# Side-chain swaps in a minibinder against a putative acetyltransferase

A phenylalanine on a loop, the only one in the site, is the most distinctive residue of this patch on a putative acetyltransferase from Fructilactobacillus fructivorans. The site also takes in strands and helices bearing both hydrophobic and acidic side chains.

Target sequence: MADDEITIRAANSKDAAPLIKLMKQLSKESKNFTTDVQVDQLTAETEAQAIDAVNATGTNLIMVAVAGTKLIGVLSISQVAPTVGELGVAILSDYQDMGLGTYLIQEAIDWIANFSQLDELTLSVLKTNQGAFRLYKKLGFVVTGQDDHVIEMKMNIKKG

Starting binder, 64 residues: SKINLKDMENGFFLIRFVLQYIAQNEPKGDEIYEIEMTDKQREKAYMFLKSVGFDADEVLSRIR

In silico complex, binder last:
């Protein structure tokens, strides 16, 4: 097929099996994304329940990027304090450097501003991942701390 | 088998899946999961588990 359109949407329980498949592929592509955490033991049934639990909260989010029928990226916001969410984002290497990370994060920021009680995003990024660090800075994240390996960053979200 | 979230990009994102898996499965015997977390990360895990409706103390008691 020539061009599959890439779309971004919230995950639902029917995404459970494809999401597990995406997670396994991500772990093969990255030395920092390991299978030691029992990802191999996740089942579609438990992940579907997990997605439903997330959707019921109004303060946690899983978004997916889809090319045709394939999940190619995922973003999560996990509530880690009453108004603070922690951001995670991972995109298959073949789809990186296309602005997809920016697009996913902007959609998540819009969701937070309009549909959640969250007003702050936090994240951790490896010092060696300068591309992601520059992307987060460009989006308005500021450094809040660091150690030998990891930079911590945050962004305040203006409510709409 | 041990995760060091301090050295991992997107570490909490990955652990979210494991935390929900643990929370949704009844313990078999005295199974303990080996997940290395800083005190700050453990506090984040506590809040996340509560936010999605689990007994966070019970779930975290199964993680070392």
């Amino acid at each position: 097929m020539a061009d599959d359109e890439i779309t971004i949407r919230a995950a639902n329980s029917k995404d459970a099996a494809p999401l597990i498949k995406l997670m396994k592929q991500l772990s093969k592509e990255s030395k920092n994304f390991t299978t030691d955490v029992q990802v191999d033991q996740l089942t579609a049934e438990t992940e579907a329940q997990a997605i439903d639990a997330v959707n019921a909260t109004g303060t946690n989010l899983i978004m997916v990027a889809v090319a045709g029928t394939k999940l190619i990226g995922v973003l999560s916001i996990s509530q880690v304090a009453p108004t603070v969410g922690e951001l995670g984002v991972a995109i298959l290497s073949d789809y990186q450097d296309m602005g997809l990370g920016t697009y996913l994060i902007q959609e998540a920021i819009d969701w937070i501003a309009n549909f959640s009680q969250l007003d702050e995003l936090t994240l951790s990024v490896l010092k060696t991942n300068q591309g992601a660090f520059r992307l987060y800075k460009k989006l308005g994240f500021v450094v809040t701390g660091q150690d030998d390996h990891v930079i911590e960053m945050k962004m305040n979200i203006k409510k709409g | 088998s041990k995760i060091n979230l301090k050295d991992m990009e997107n570490g909490f994102f990955l652990i979210r899946f494991v935390l929900q898996y643990i929370a949704q499965n009844e313990p078999k015997g005295d199974e303990i999961y080996e997940i290395e977390m800083t005190d700050k990360q453990r506090e984040k895990a506590y809040m996340f588990l509560k936010s999605v409706g689990f007994d966070a103390d019970e779930v975290l008691s199964r993680i070392r």

The binder meets the target through its N-terminal loop, two helices and the loop between them. All structures and outcomes here are computed, with each change judged from a predicted complex and none measured. Swaps are always in the binder, and each variant is built on and compared with the working design, the best so far.

## Variant 1

Swapping phenylalanine 12 to tyrosine and lysine 44 to leucine makes the design rank far worse. No reliable pose emerges. Phe12, in the first helix, lay against target Ser78, while Lys44, in the second, formed a salt bridge with target Glu86. Leucine cannot pair with that acid, although the added hydroxyl at 12 may also contribute.

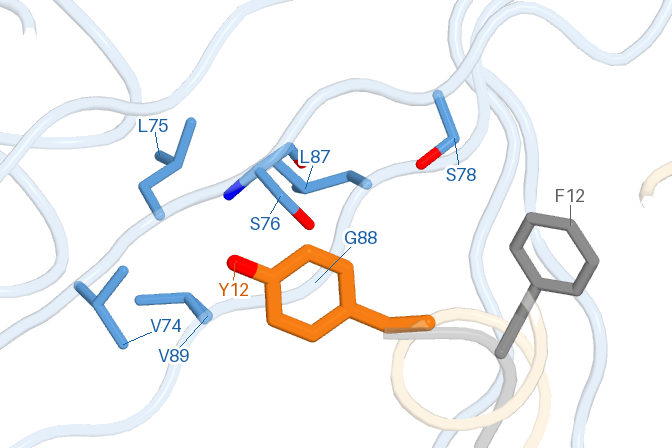
Phenylalanine 12 to tyrosine, overlaid on the earlier pose near target Ser76, Ser78 and Gly88, with the old side chain gray, the new one orange and target residues blue. Only one of the repeated predictions is pictured each time, with dashes for its possible hydrogen bonds; some don't hold up in repeat predictions, and the text doesn't count them.

## Variant 2

With serine 1 to threonine, arginine 16 to lysine and tyrosine 33 to histidine, the design ranks worse. In the first helix, position 16 trades a salt bridge with target Glu47 for a hydrogen bond to Ser78. Position 33, in the connecting loop, leaves target Gln38, and position 1 stays unengaged. The binder shifts and its Phe48 loses a backbone hydrogen bond to target Gln79, so several losses could be responsible.

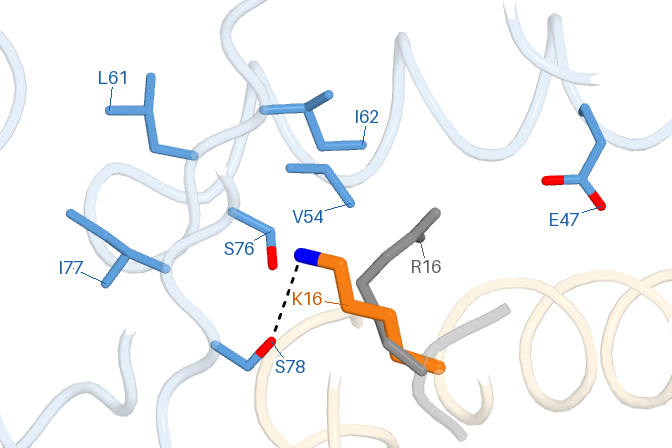
Arginine 16 to lysine, with target Glu47, Ser76 and Ser78.

## Variant 3

Methionine 8 to valine, asparagine 10 to isoleucine and tyrosine 33 to asparagine give a much weaker predicted binder. Its placement is too uncertain to read. In the N-terminal loop, Met8 rested on target Thr34 and Asn10 hydrogen-bonded to the backbone of target Val89. Isoleucine cannot make that side-chain bond, one possible cause among three swaps.

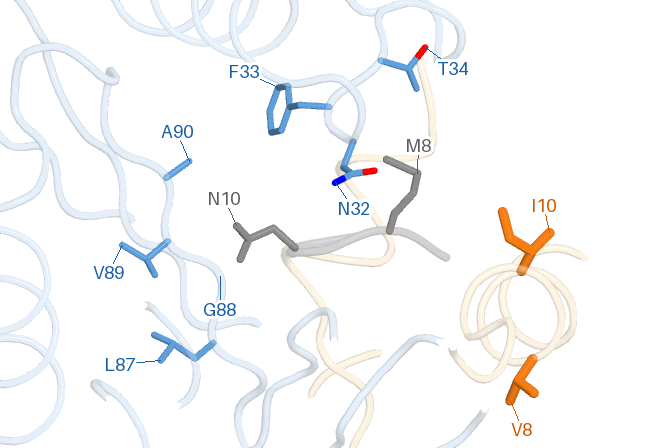
Asparagine 10 to isoleucine and methionine 8 to valine, overlaid on the earlier pose near target Thr34, Gly88 and Val89.

## Variant 4

Isoleucine 3 to glutamate, glutamine 20 to tyrosine and phenylalanine 48 to methionine leave the ranking about level. As the pose shifts, position 3 exchanges contact with target Val37 for a backbone hydrogen bond to Asp97. Tyr20 loses glutamine's hydrogen bond to target Ala50 but lies against both Ala50 and Val54. Met48 lets go of target Asn60 while keeping the backbone bond to Gln79. Gains and losses may cancel.

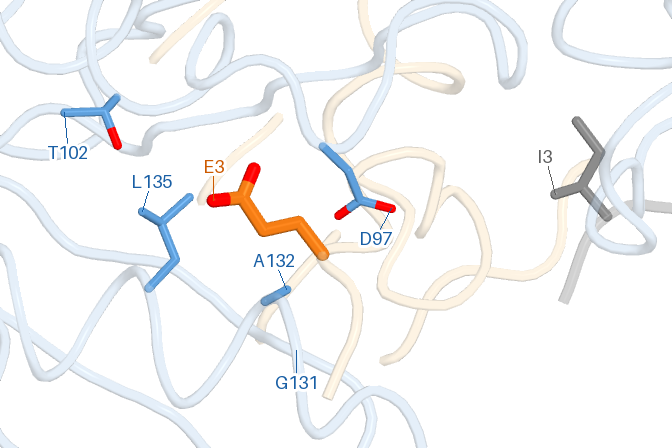
Isoleucine 3 to glutamate, with the old binder overlaid on the new pose near target Asp97, Gly131 and Ala132.

## Variant 5

The design ranks far worse with glutamate 9 to alanine, phenylalanine 12 to alanine and lysine 44 to leucine. The complex has no dependable arrangement. The swaps remove the side chains that hydrogen-bonded to target Asn129, covered Ser78 and paired with Glu86, respectively. As in variant 1, positions 12 and 44 change together, so their effects cannot be separated.

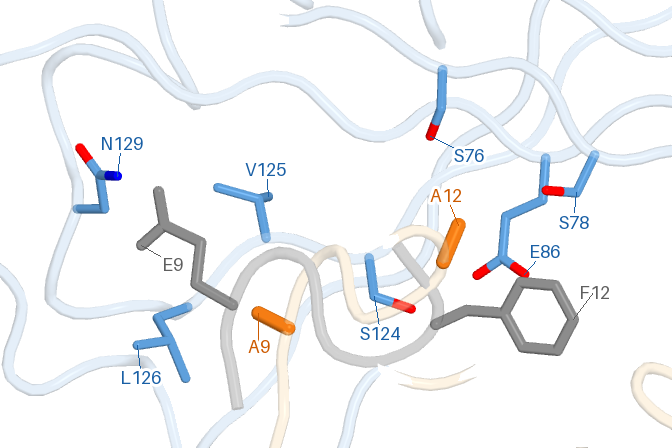
Glutamate 9 and phenylalanine 12 to alanine, with target Ser78, Leu126 and Asn129.

## Variant 6

Glutamine 24 to methionine and methionine 47 to tyrosine yield a design expected to be a stronger binder. Met24, in the first helix, gives up a hydrogen bond but lies along target Thr46, Gln49 and Ala50. Tyr47, in the second, extends contact from target Val80 and Ala81 to Gln79 and Pro82, plausibly because a flat ring covers this largely nonpolar stretch well. Either swap may supply the gain, and both enter the working design.

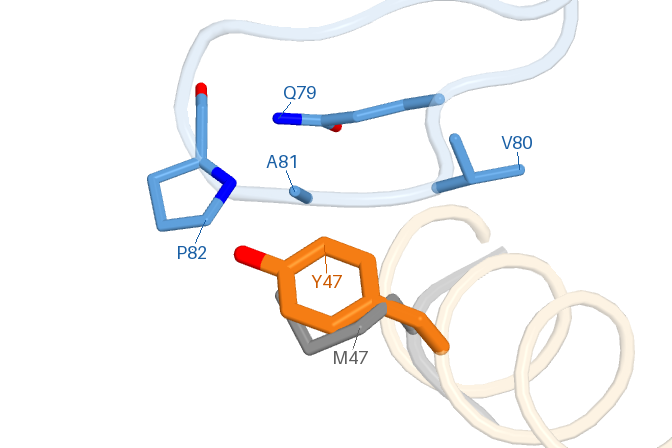
Methionine 47 to tyrosine, with target Gln79, Val80, Ala81 and Pro82.

## Variant 7

After methionine 8 to aspartate, arginine 16 to isoleucine and tyrosine 21 to glutamine, the design ranks better. Tyr21 rested on target Gln41 and Leu42. Gln21 keeps Leu42, reaches Thr46 and hydrogen-bonds to Glu47, an acid well suited to an amide donor. Asp8 makes no lasting contact, and Ile16 only grazes target Ser78, to which arginine was hydrogen-bonded in the working design. The binder resettles with its Phe17 against target Leu19 and Ile20. This packing and the new bond may explain the gain, and all three swaps are kept.

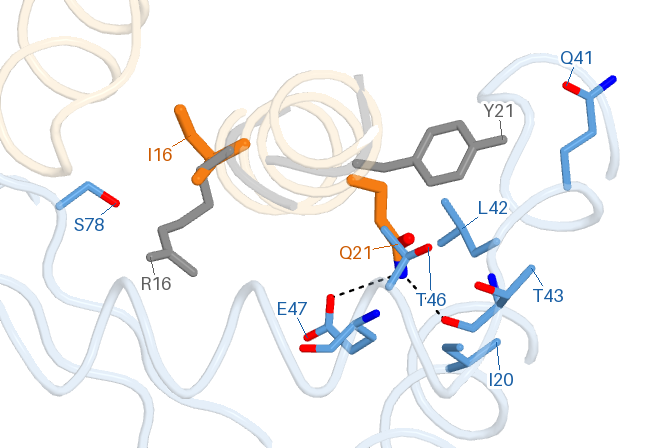
Tyrosine 21 to glutamine and arginine 16 to isoleucine, with target Leu42, Thr46, Glu47 and Ser78.

## Variant 8

Asparagine 10 to aspartate, glutamate 34 to methionine and lysine 44 to arginine lower the ranking. The pose shifts, Asp10 loses a faint contact with target Phe33, and Met34 only skims target Thr35 to Val37. Arg44 retains the salt bridge to target Glu86 and adds one to Glu152. These contacts do not explain the decline.

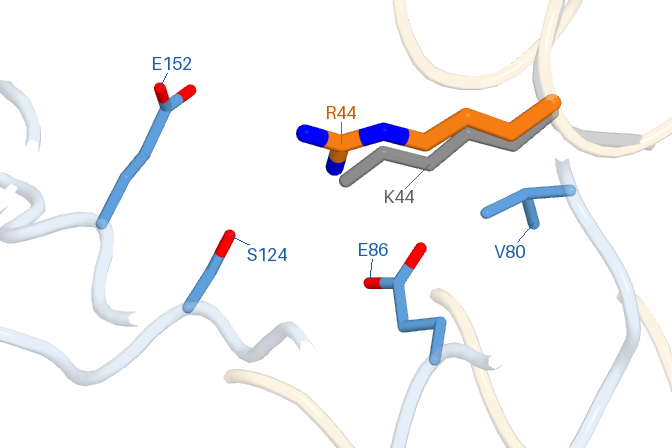
Lysine 44 to arginine, with target Val80, Glu86 and Glu152.

## Variant 9

A weaker binder is predicted from phenylalanine 12 to tyrosine, glutamine 21 to methionine and tyrosine 33 to phenylalanine. Positions 12 and 33 keep their target partners, Glu86 and Gln38. Met21 still touches target Glu47 but cannot donate a hydrogen bond, and binder Phe17 loses target Ile20. This supports a role for the amide at 21 without isolating it.

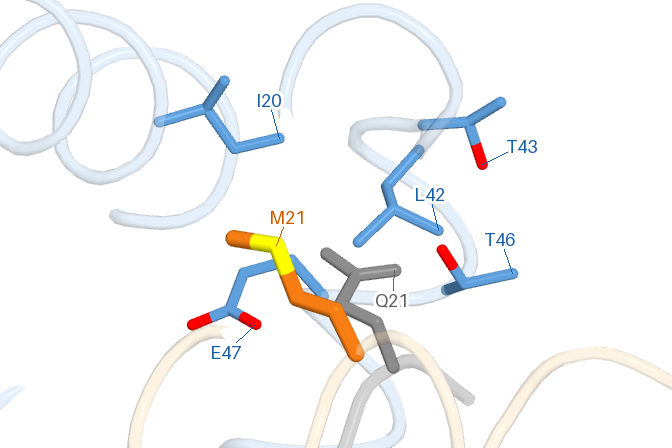
Glutamine 21 to methionine, with target Ile20, Leu42 and Glu47.

## Variant 10

The pair tyrosine 33 to glutamate and glutamate 34 to tyrosine ranks worse. Moving the ring one place along the loop forfeits contact with target Gln38, and neither new residue finds a steady partner. Binder Phe17 also trades target Ile20 for Ile62, suggesting that loop changes can reach the first helix.

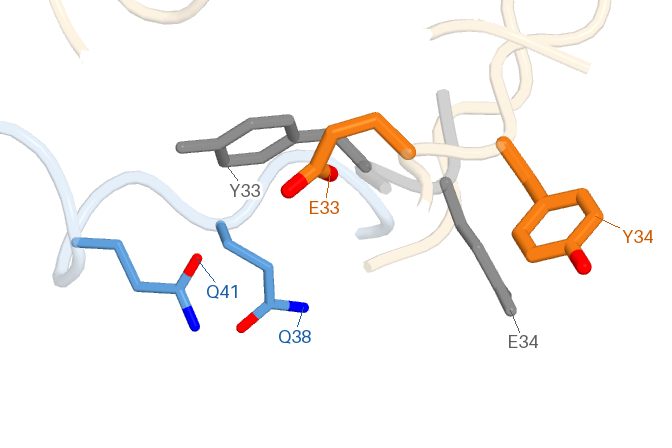
Tyrosine 33 to glutamate and glutamate 34 to tyrosine, with target Gln38 and Gln41.

## Variant 11

Isoleucine 3 to leucine, phenylalanine 13 to glutamate and phenylalanine 48 to leucine produce a design that ranks far worse. The prediction cannot place it reliably. Ile3 was unengaged, and Phe48 lay on target Asn60 and Ser78, where methionine was tolerated. Phe13, in the first helix, sat against target Met23 and Ala90, so a charge in that nonpolar setting is the likeliest cause.

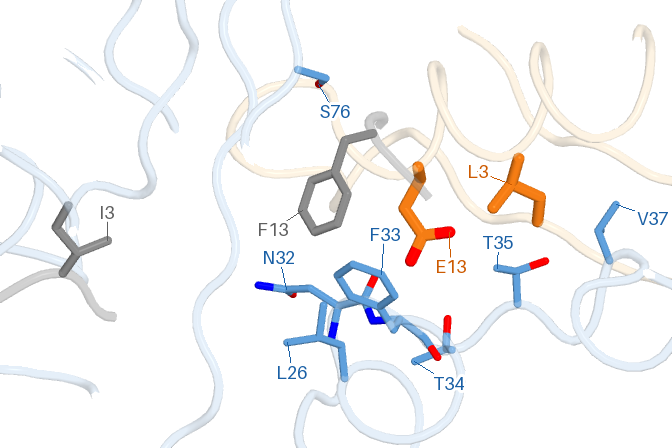
Phenylalanine 13 to glutamate and isoleucine 3 to leucine, with target Leu26, Phe33 and Ser76.

## Variant 12

The ranking hardly moves with isoleucine 3 to threonine, asparagine 25 to tyrosine and glutamate 34 to methionine. In a shifted pose, Thr3 meets target Gly131, Tyr25 brushes Leu42 in place of Thr46, and Met34 skims Asp36 and Val37. These side chains appear peripheral.

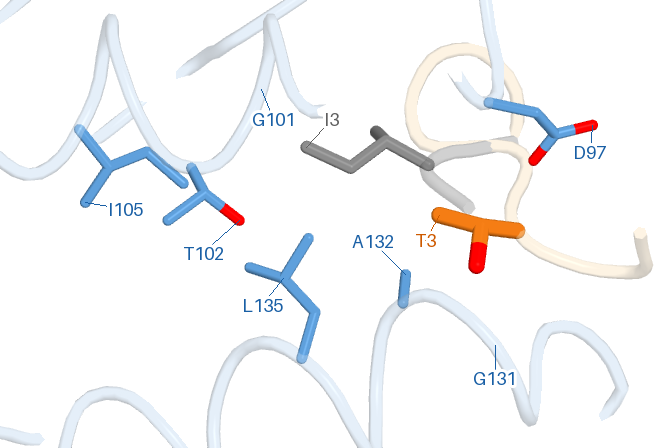
Isoleucine 3 to threonine, with target Asp97, Gly131 and Ala132.

## Variant 13

Leucine 5 to methionine, phenylalanine 13 to tyrosine and isoleucine 16 to serine are expected to weaken binding. Met5 gains contact with target Val89 and Tyr136, while Ser16 stays marginal beside Ser78. Tyr13 keeps target Met23 but exchanges Ala90 for Val74 and Ser76. Its hydroxyl finds no hydrogen-bond partner on the target, a possible cost in these mostly nonpolar surroundings.

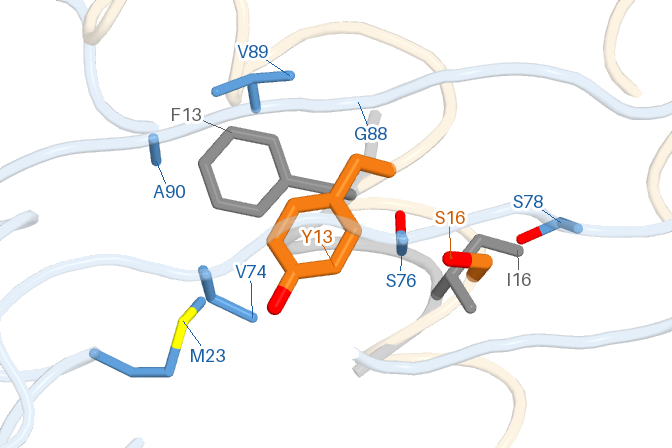
Phenylalanine 13 to tyrosine and isoleucine 16 to serine, with target Met23, Val74, Ser76 and Ser78.

## Variant 14

With glutamine 20 to glutamate, asparagine 25 to threonine and phenylalanine 48 to glutamine, the design ranks about the same. Glu20 loses glutamine's hydrogen bond to target Glu47, and Thr25 remains at the fringe of Thr46. Gln48 preserves the backbone bond to target Gln79 and adds a hydrogen bond to Asn60. This polar patch apparently accepts an amide in place of a ring.

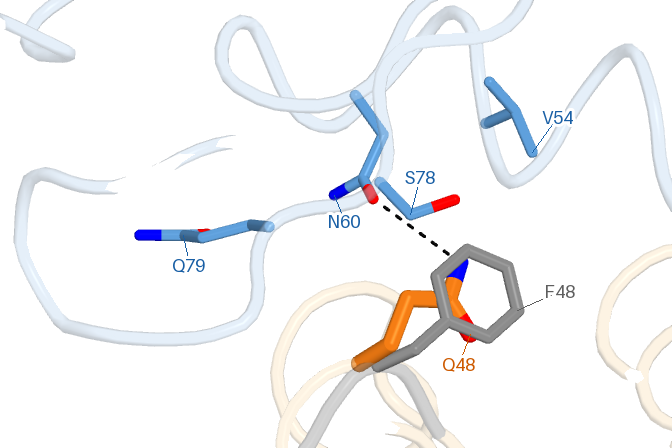
Phenylalanine 48 to glutamine, with target Asn60, Ser78 and Gln79.

## Variant 15

Leucine 5 to phenylalanine, aspartate 7 to leucine and tyrosine 33 to lysine send the ranking sharply down. Neither Phe5 nor Leu7 holds a contact, and Lys33 exchanges packing on target Gln38 for a hydrogen bond to Gln41. As the binder moves, its Phe17 loses target Ile20 and Glu47, and its Gln21 loses the bond to Glu47. Loosening of the first helix probably outweighs the new bond.

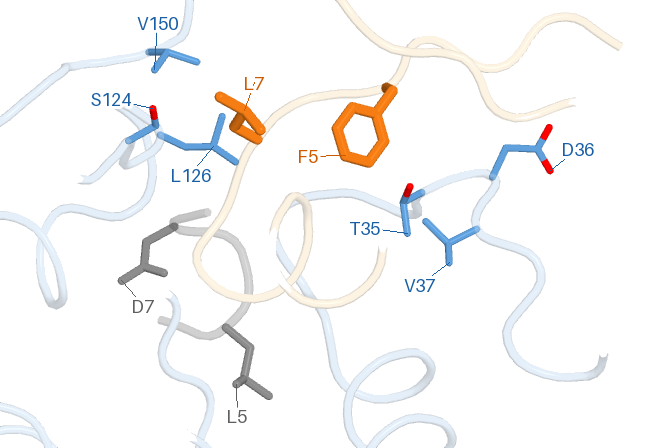
Leucine 5 to phenylalanine and aspartate 7 to leucine, with the old binder overlaid on the new pose near target Val37, Ser124 and Leu126.

## Variant 16

Predicted binding is essentially unchanged by glutamate 9 to methionine, methionine 24 to tyrosine and tyrosine 47 to phenylalanine. The pose shifts and Met9 reaches target Leu26. Tyr24 keeps methionine's partners and adds a hydrogen bond to the backbone of target Gln49. Phe47 covers target Gln79 to Pro82 as tyrosine did, suggesting that the hydroxyl is dispensable.

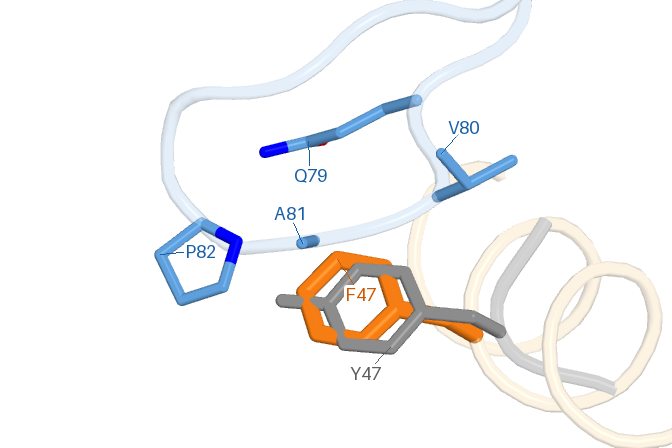
Tyrosine 47 to phenylalanine, with target Gln79, Val80, Ala81 and Pro82.

## Variant 17

The design with valine 18 to threonine, tyrosine 33 to phenylalanine and tyrosine 47 to arginine ranks far worse. Thr18, in the first helix, moves from target Val37 to Gln38, while the ring at 33 keeps Gln38 and adds Gln41. Arg47 retains only target Val80 from the stretch that tyrosine covered. Lost nonpolar packing at 18 and 47 is a plausible explanation.

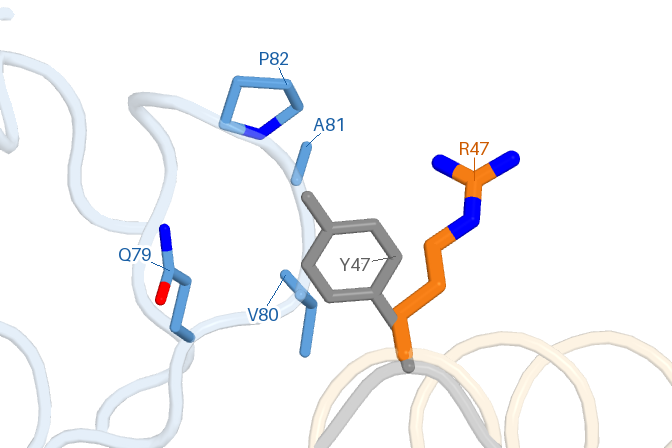
Tyrosine 47 to arginine, with target Gln79, Val80, Ala81 and Pro82.

## Variant 18

Lysine 6 to valine, phenylalanine 13 to isoleucine and valine 18 to isoleucine make the design rank better. In a shifted pose, Ile13 leaves target Met23 and Ala90 for the strand residues Val74, Leu75, Ser76 and Gly88. Ile18 keeps target Val37 and reaches Phe33. Val6 lightly touches target Val89, Ala90 and Asn129, where lysine had no steady partner. A closer nonpolar fit may underlie the shared gain, and all three swaps are retained.

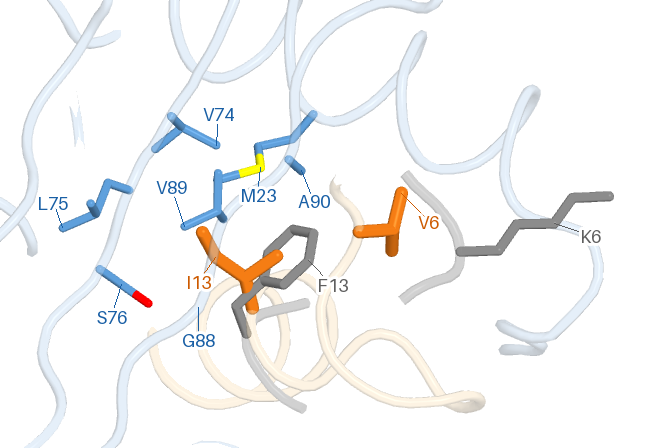
Phenylalanine 13 to isoleucine and lysine 6 to valine, with target Val74, Ser76, Gly88 and Val89.

## The final design

The best design overall combines the swaps of variants 6, 7 and 18. It ranks far better than the start, and its interface is predicted with confidence.

Final sequence: SKINLVDDENGFILIIFILQQIAMNEPKGDEIYEIEMTDKQREKAYYFLKSVGFDADEVLSRIR

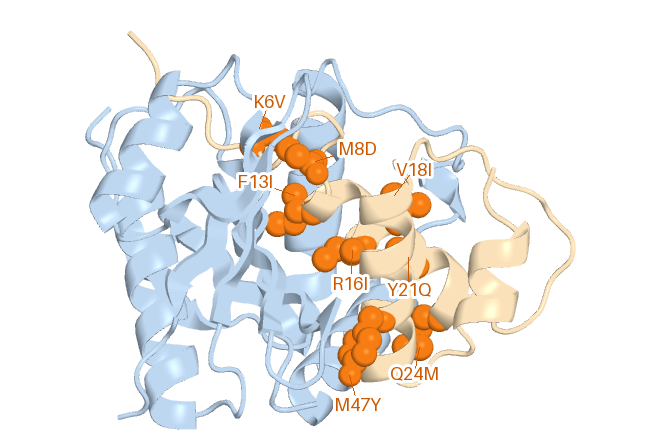
The final complex, with the target pale blue, the binder pale orange and side chains that differ from the start as orange spheres.

## What this target wants from a binder

The predictions favor a nonpolar face on the binder's first helix. Ile13 sits on the target's strands, Leu14, Ile15 and Ile18 gather around target Phe33, and Phe17 meets target Ile20, Met23 and Leu42. Further along, they favor glutamine at 21 to hydrogen-bond with target Glu47, and methionine or tyrosine at 24 over target Thr46, Gln49 and Ala50.

On the second helix, they favor an aromatic ring at 47 across target Gln79 to Pro82, with Lys44 and Lys40 paired to target Glu86 and Glu152. Position 48 accepts phenylalanine, methionine or glutamine, each keeping the backbone bond to target Gln79. Binder positions 3, 20 and 25 also appear tolerant.

The predictions disfavor a charge or hydroxyl at 13, arginine at 47 and threonine at 18. Every variant replacing binder Phe12, Tyr33 or Lys44 also ranks lower, so these are best kept. Because swaps always come in groups, each of these preferences remains an inference.